The surface that this binder covered on the transcription regulatory protein SNF11, from Saccharomycetaceae, was mostly helical. Leucines, valines and a methionine lay among polar side chains, beside a glycine-rich loop and a short strand. The binder was a nanobody of 118 residues. All structures here were modeled, so every effect on binding is a prediction rather than a measurement.

Target sequence: MEIGDSYQSQEGFGQGVPRAEDEQLQYKIQLLLHINSILLARVMQMAGGNGEGSVPEQLQPIASQYLKRVHANLQCISQINQGARSAKPLISDAPQLLVQQPAQDILAKLYLLMTRVFEIW

Starting nanobody: QVQLQESGGGLVQAGGSLRLSCAASAAISSLDFVGWYRQAPGKERAAAAAASSDGRTFAADSVKGRFTISRDNAKNTVYLQMNSLKPEDTAVYYCAALRVSDYIRAYWGQGTQVTVSS

Backbone model:
């Protein structure tokens, strides 16, 4: 497998210098991955932190929605990596949050950022 | 029932590398997500890296570019390759998995200590 999808010219970069569009696509990918890491961590927290646990029944719909969002984001990343440079996440509205101040939650802020980033580009 | 057992932790100097292993008692191809979480002293457990059953991986910003999750389905083992280790990577590292069926279930290993000295 070629790990060096690195962009460089003869001055020490084998794949050429990244274009501005490529930098924007990498930012989109990293943003979706950051969101996914938070979504997944919260599902793990709902299921508890020891041995084996189930997400409580009342939280099952929220956990399921979070995992659907993880899959939607991964699908978008796959489309971008396969050349669909205009791909957008299937689920862009903010998720239901289990916090006292939802508007200040990092996940809500990241979804606002995601919507803006994918709208502009 | 899925049991997860970590190994490969230990003491390493900053800039060094370690590879953690997580042996699963069931086929890891049947788990919807597998991942590594860590808990540093005085902090809450946080995600380090994860992989979906279709092979896509993702990592927390703090370890991006340095940690790589992988799996070997034949050995029912999940790995975490940790490079360019920093003292702030010192933590107990837990293997974890999610199985999605009628209920979303999680499985946690017991943890392995990683200590990075300066």
């Amino acid at each position: 497998m070629e790990i060096g999808d690195s962009y460089q010219s003869q001055e020490g970069f084998g794949q050429g210098v990244p274009r501005a569009e490529d930098e924007q696509l990498q930012y989109k990918i990293q943003l979706l991955l950051h969101i996914n890491s938070i979504l997944l961590a919260r599902v793990m927290q709902m299921a508890g932190g020891n041995g084996e646990g189930s997400v409580p029944e009342q939280l099952q719909p929220i956990a399921s929605q979070y995992l659907k969002r993880v899959h939607a984001n991964l699908q978008c990343i796959s489309q971008i990596n396969q050349g669909a440079r205009s791909a957008k996440p299937l689920i862009s509205d903010a998720p239901q949050l289990l916090v006292q101040q939802p508007a200040q939650d990092i996940l809500a802020k990241l979804y606002l950022l995601m919507t803006r980033v994918f709208e502009i580009w | 029932q899925v049991q997860l057992q970590e190994s490969g932790g230990g003491l390493v100097q900053a800039g060094g590398s370690l590879r953690l292993s997580c042996a699963a008692s069931a086929a890891i191809s049947s788990l919807d997500f597998v991942g590594w979480y860590r808990q540093a002293p005085g902090k809450e457990r946080a995600a380090a890296a994860a992989a979906s059953s279709d092979g896509r991986t993702f990592a927390a910003d703090s370890v991006k570019g340095r940690f790589t999750i992988s799996r070997d389905n034949a050995k029912n083992t999940v790995y975490l390759q940790m490079n360019s280790l920093k003292p702030e990577d010192t933590a107990v590292y837990y293997c974890a998995a999610l199985r999605v069926s009628d209920y979303i279930r999680a499985y946690w290993g017991q943890g392995t200590q990683v200590t990075v000295s300066s």

Numbering runs sequentially along each chain, without an antibody scheme. Each candidate was made from the best design so far, called the reference, and compared with it. Edited residues always belong to the binder, and the residues they touch belong to the target.

The first candidate combined Leu31Phe in CDR1 with Tyr103Gly and Arg105Lys in CDR3. Leu31 had no steady contact, Tyr103 rested on Gln60, and Arg105 lay against Ser54 and formed a salt bridge with Glu52. Once these edits were made, the binder was predicted to grip the target more tightly, and it became the reference. Phe31 also lacked a steady contact, Gly103 grazed Gln60, and Lys105 only brushed Glu52, Gly53 and Ser54. These thinner contacts did not explain the gain, and no single edit could be credited.

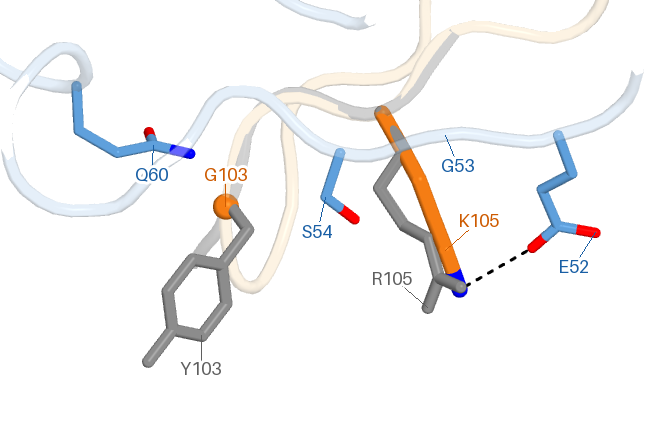
Arg105Lys and Tyr103Gly near target Glu52, Gly53, Ser54 and Gln60, with old side chains gray, new ones orange and target residues blue. These views use one predicted model apiece and draw its polar contacts as dashes; the description keeps to bonds found in a majority of the models.

Next, Lys105Arg reversed one of those edits, where the lysine lightly touched the target's strand. The way I see it, this was a non-event for predicted binding, and lysine stayed. Arginine packed on Glu52 and restored the salt bridge, which perhaps counted for little because water competes for exposed charges.

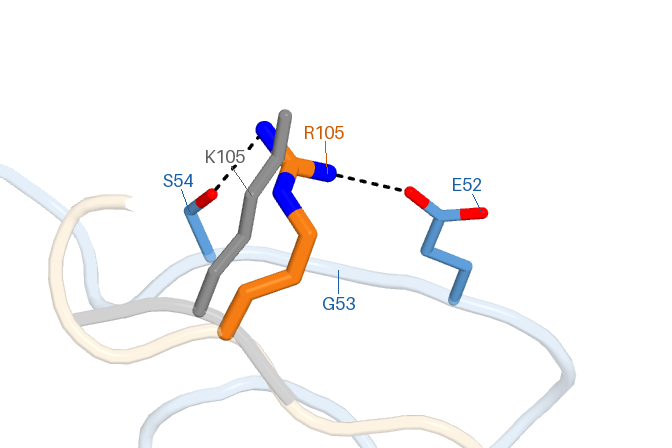
Lys105Arg beside target Glu52, Gly53 and Ser54.

Phe58Met, Ile104Leu and Tyr107Lys came together. Phe58, in CDR2, covered Leu33, Asn36, Ser37, Leu40, Val70 and Leu74. In CDR3, Ile104 packed against Val55, Ala63, Ser64 and Leu67 and shared a backbone hydrogen bond with Val55, while Tyr107 leaned on Glu52. The set was a large loss for predicted binding. No reliable binding position emerged. Reshaping both hydrophobic contacts at once may have spoiled the fit, but the blame could not be divided.

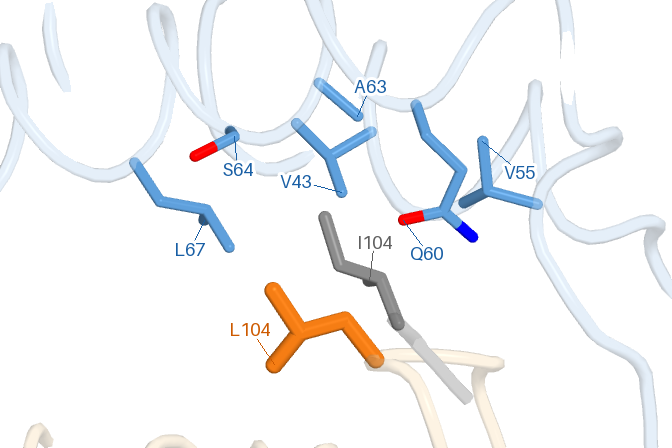
Ile104Leu overlaid near target Val43, Val55, Gln60, Ala63, Ser64 and Leu67.

Another candidate joined Phe58Leu, on that same helical patch, to Ala96Pro and Leu98Gly in CDR3. Ala96 grazed Met44, and Leu98 sat against Val43, Met44 and Leu67. With these edits, the modeled grip was far looser than the reference's. The binder could not be placed with confidence. Glycine removes a hydrophobic side chain and proline constrains the backbone, so there were several plausible causes.

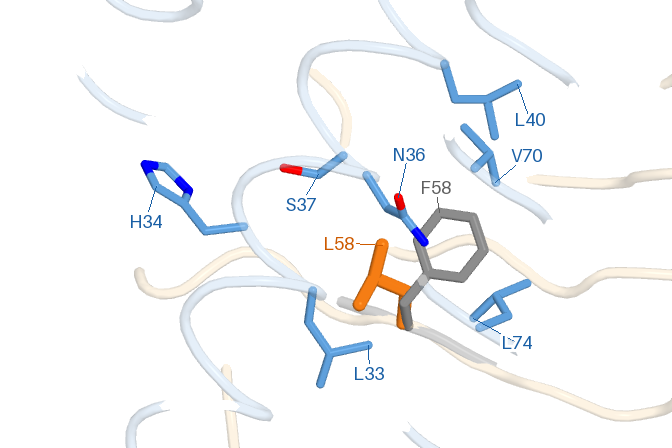
Phe58Leu overlaid near target Leu33, Asn36, Ser37, Leu40, Val70 and Leu74.

Leu98Phe, Gly103Asn and Ile104Ser all fell in CDR3. Leu98 and Ile104 met the target's nonpolar patch from Val43 to Leu67, and Gly103 skimmed Gln60. As I read it, the trio was a large predicted loss. Again the complex had no dependable arrangement. Serine probably covered the patch poorly and phenylalanine may have crowded it, though this candidate could not separate those effects.

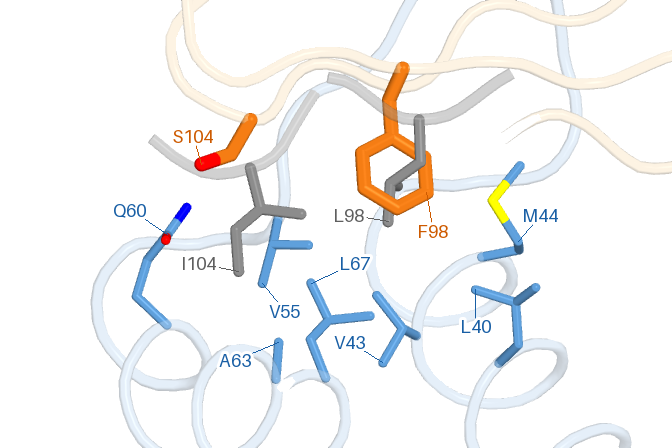
Ile104Ser and Leu98Phe overlaid near target Val43, Met44, Val55, Ala63 and Leu67.

Ser52Thr altered a CDR2 residue that just reached Leu74. The edit was a gain for predicted binding and was carried forward. Thr52 touched Leu74 just as lightly, while the binder's Gly103 gained a backbone hydrogen bond to the target's Gln60. Threonine's branched side chain may have steadied CDR2, but the local contacts offered no clear explanation.

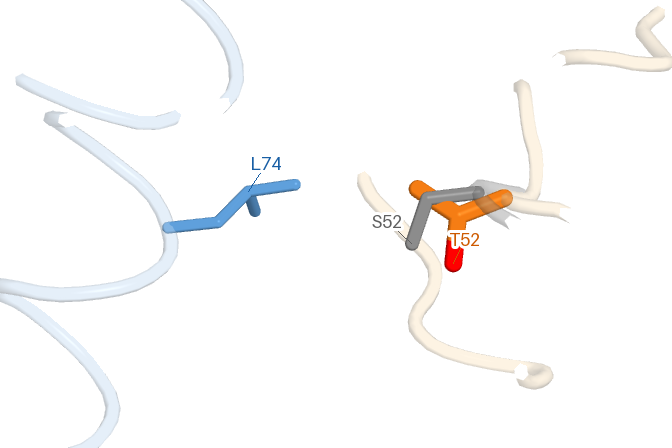
Ser52Thr near target Leu74.

Phe58Ile replaced the ring that spread over Leu33, Asn36, Ser37, Leu40, Val70 and Leu74. Once this edit was made, the binder was expected to hold the target more tightly, and it became the reference. Ile58 kept only Asn36, Ser37 and Leu74. A compact hydrophobic side chain may have let the surrounding surfaces settle together. The failed candidates with methionine and leucine here had carried other edits, so they neither confirmed nor excluded that idea.

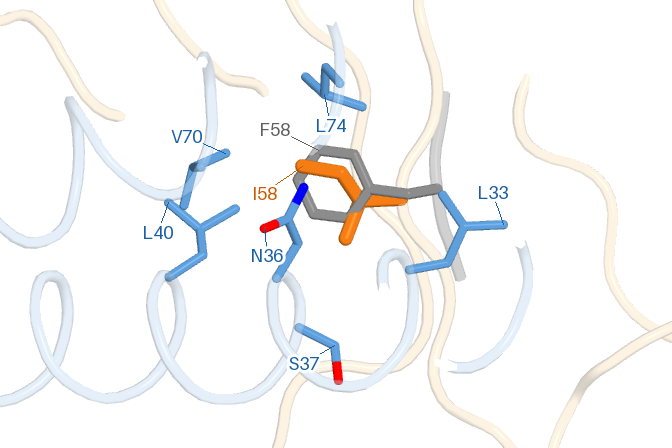
Phe58Ile among target Leu33, Asn36, Ser37, Leu40, Val70 and Leu74.

Leu98Phe was then tried alone, at the contact with Val43, Met44 and Leu67. To my eye, it was a large loss for computed binding. No trustworthy pose remained. Since both side chains are hydrophobic, shape was the likely problem: a site that suited leucine seemed unable to take a rigid ring.

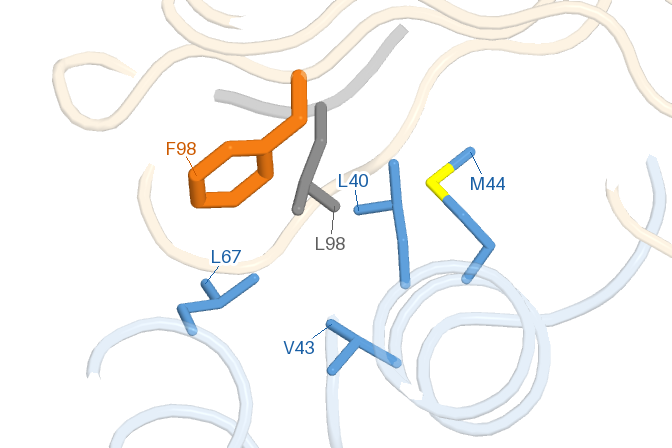
Leu98Phe overlaid near target Leu40, Val43, Met44 and Leu67.

Ala59Ile enlarged a CDR2 residue on the fringe of Leu33, His34 and Ser37. The edit was predicted to be binding-neutral, and alanine stayed. Isoleucine made the same glancing contacts, which suggested that its extra carbons found little to bury themselves against.

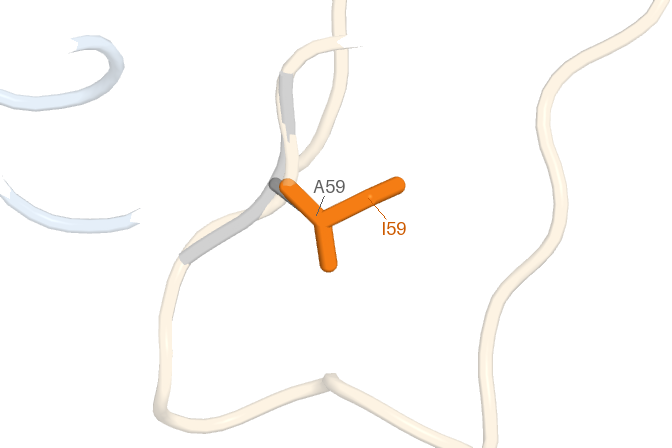
Ala59Ile, with no target residue near enough to be drawn.

Ala106Leu changed a CDR3 residue that packed on Met44 and made a backbone hydrogen bond with Gly53. With leucine there, the binder was predicted to grip far more loosely. Its position on the target became uncertain. A backbone pairing holds two chains close, so the larger side chain may have lacked room and forced them apart.

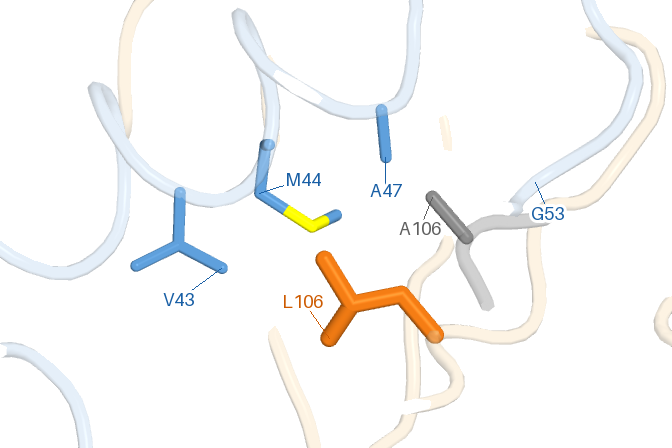
Ala106Leu near target Val43, Met44, Ala47 and Gly53.

Phe33Thr, Arg56Leu and Ala106Ser spanned all three CDRs. Phe33 lay on Leu40, Leu67, Val70 and His71, Arg56 rested on Leu74, and Ala106 met Met44 and Gly53. The way I see it, the combination was a large predicted loss. The binder adopted a different pose, with Thr33 brushing Leu40, Met44 and Leu67, Leu56 on Asn36 and Leu40, and Ser106 on Ser54. Losing the aromatic cover over the helices may have contributed, along with the lost Gly53 pairing.

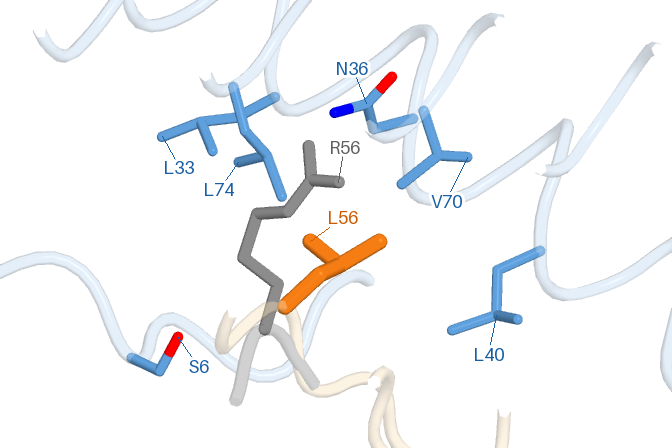
Arg56Leu near target Leu33, Asn36, Leu40, Val70 and Leu74, with the old binder overlaid.

Arg56Met, Leu98Glu and Ile104Val altered the contact with Leu74 and the two aliphatic side chains flanking Leu67. Together they were a large loss for modeled binding. The binder moved elsewhere: Met56 met Tyr27 and Trp121, Glu98 packed on Leu112 and formed a salt bridge with Arg116, and Val104 had no steady partner. A charge at position 98 probably suited the original nonpolar patch badly, although it was not tested alone.

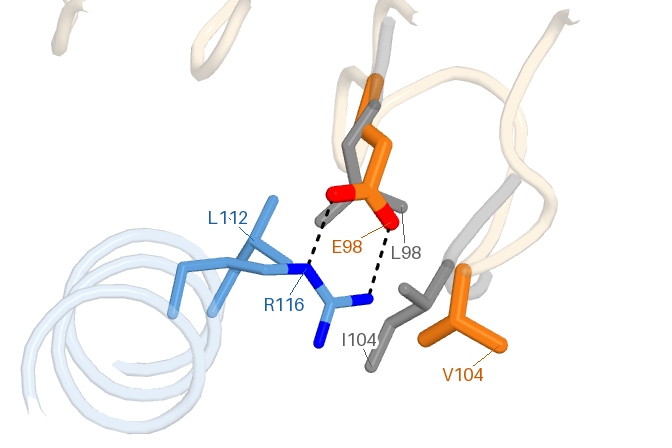
Ile104Val and Leu98Glu with target Leu112 and Arg116, with the old binder overlaid.

Lys105Arg returned on the current reference, in which the lysine now packed on Glu52 and formed a salt bridge with it. After the edit, the expected grip was about as tight as before, and lysine was kept. Arginine made the same contacts, so either positive side chain appeared to serve.

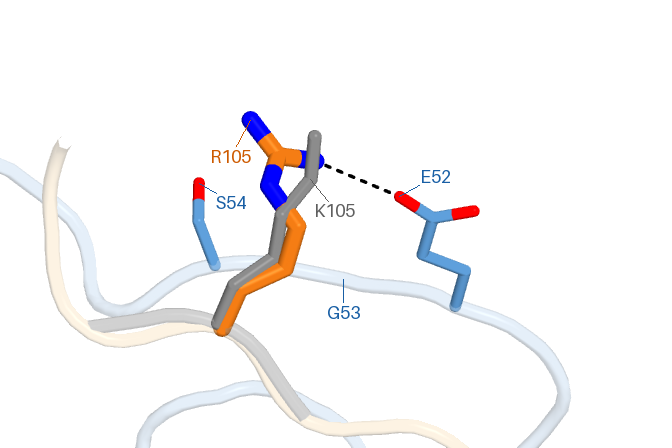
Lys105Arg near target Glu52, Gly53 and Ser54.

Ala96Pro was tested by itself, where the alanine lightly touched Met44. As I read it, this was a large loss for predicted binding. Pro96 packed on Met44, and new contacts appeared elsewhere, including hydrogen bonds from the binder's Tyr37 and Arg56 to the target's backbone. However, the binder's Phe33, Asp61 and Lys64 lost contacts with the target's His71, His34 and Gln30, respectively. Proline may have distorted the base of CDR3 and shifted the fit.

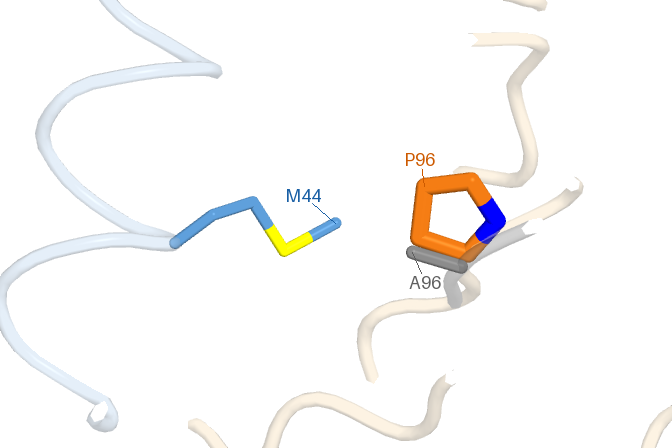
Ala96Pro beside target Met44.

Phe33Trp, Ile58Lys and Tyr107Arg were made together. Phe33 covered Leu40, Leu67, Val70 and His71, Ile58 met Asn36, Ser37 and Leu74, and Tyr107 leaned on Glu52. The set was binding-neutral in the prediction and was not adopted. The pose changed, with Trp33 on Leu33, Asn36, Ser37 and Leu74, Lys58 on Gln30, Leu33 and His34, and Arg107 skimming Asn50 and Gly51. Tryptophan seemed to take over the patch that isoleucine had held, so the tie said little about these edits in the original pose.

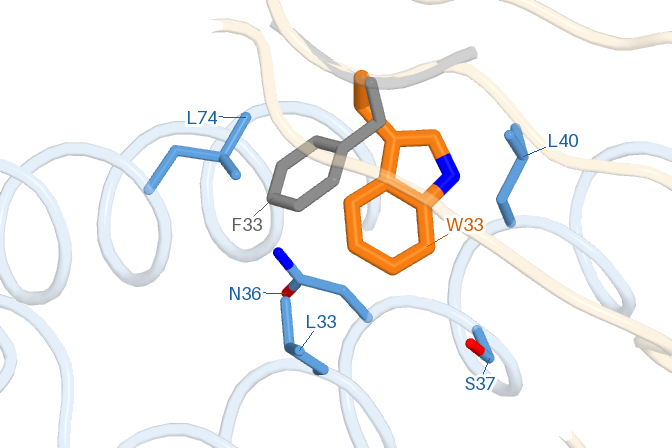
Phe33Trp near target Leu33, Asn36, Ser37, Leu40 and Leu74, with the old binder overlaid.

Asp54Ser, Arg56Leu and Ile58Phe all lay in CDR2. Asp54 had no steady contact, Arg56 rested on Leu74, and Ile58 touched Asn36, Ser37 and Leu74. Once they were made, the binder was predicted to hold on far more loosely. Ser54 still had no steady partner, Leu56 kept Leu74, and Phe58 packed on Leu33, Asn36, Leu40 and Leu74. Elsewhere, the binder's Ala47, Asp61 and Lys105 lost contacts with the target's Ser37, His34 and Glu52, respectively. This fitted the idea that the ring hindered neighboring contacts, though the other edits may have shared the blame.

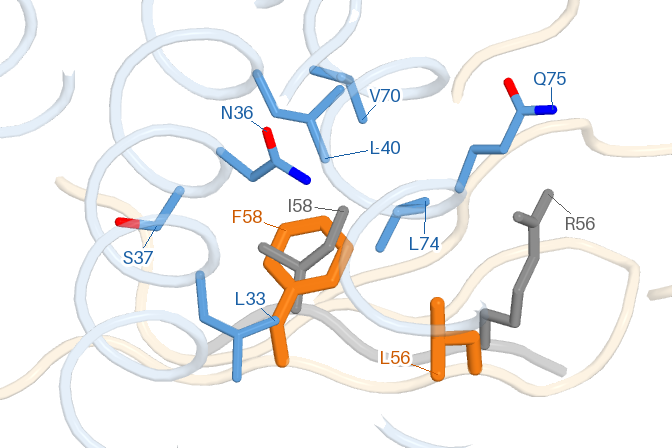
Ile58Phe and Arg56Leu near target Leu33, Asn36, Ser37, Leu40, Val70 and Leu74.

Arg56Trp replaced the arginine lying against Leu74. To my eye, it was a large loss for computed binding. The model gave no convincing placement. Arginine can lay its flexible stem on a leucine while keeping its charge in water, which tryptophan cannot imitate. Leucine and methionine here had also fared badly, though only in combinations.

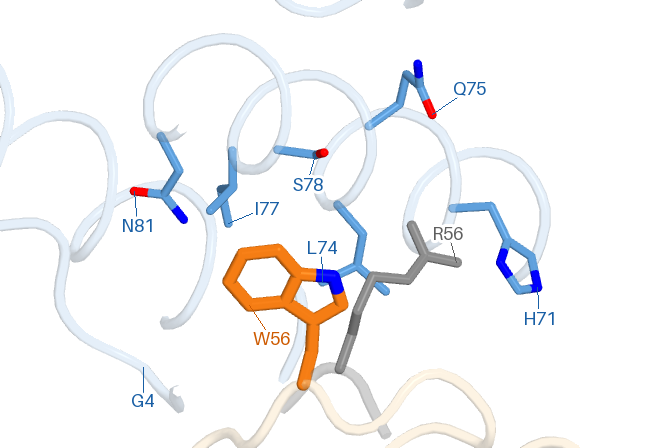
Arg56Trp near target His71, Leu74, Gln75, Ile77 and Ser78.

The best design overall carried Leu31Phe, Ser52Thr, Phe58Ile, Tyr103Gly and Arg105Lys. It was predicted to bind far better than the starting nanobody, with a confidently modeled interface.

Final nanobody: QVQLQESGGGLVQAGGSLRLSCAASAAISSFDFVGWYRQAPGKERAAAAAATSDGRTIAADSVKGRFTISRDNAKNTVYLQMNSLKPEDTAVYYCAALRVSDGIKAYWGQGTQVTVSS

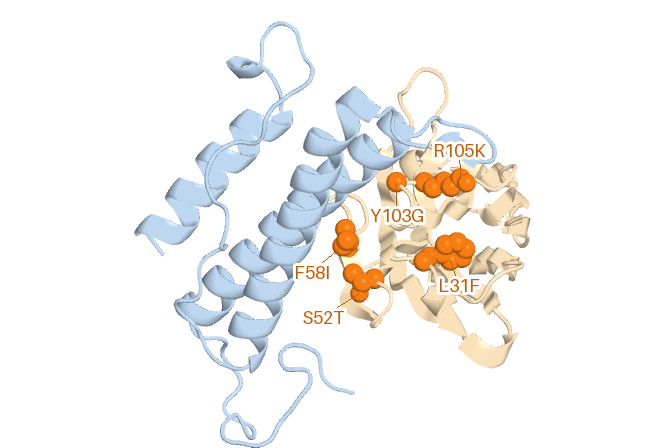
The whole final complex, with the target pale blue, the binder pale orange and side chains that differ from the start as orange spheres.

The predictions favored a binder that covered the target's helices with well-fitted hydrophobic side chains: Phe33 over Leu40, Leu67, Val70 and His71, Leu98 against Val43, Met44 and Leu67, and Ile104 between Val55 and Leu67. Positions 33 and 104 were never edited alone, so their preferences were less certain. The binder's Ile104, Ala106 and Trp108 also paired backbones with the target's Val55, Gly53 and Gly51, while framework Tyr37 packed on the target's Ala41 and Met44. In CDR2, the models preferred threonine to serine at 52, compact isoleucine to phenylalanine at 58, and arginine at 56. Lysine and arginine served equally at 105, facing the target's Glu52, and bulk at 59 added nothing. The clearest things to avoid were a ring at 98, a larger side chain at 106, proline at 96 and tryptophan at 56.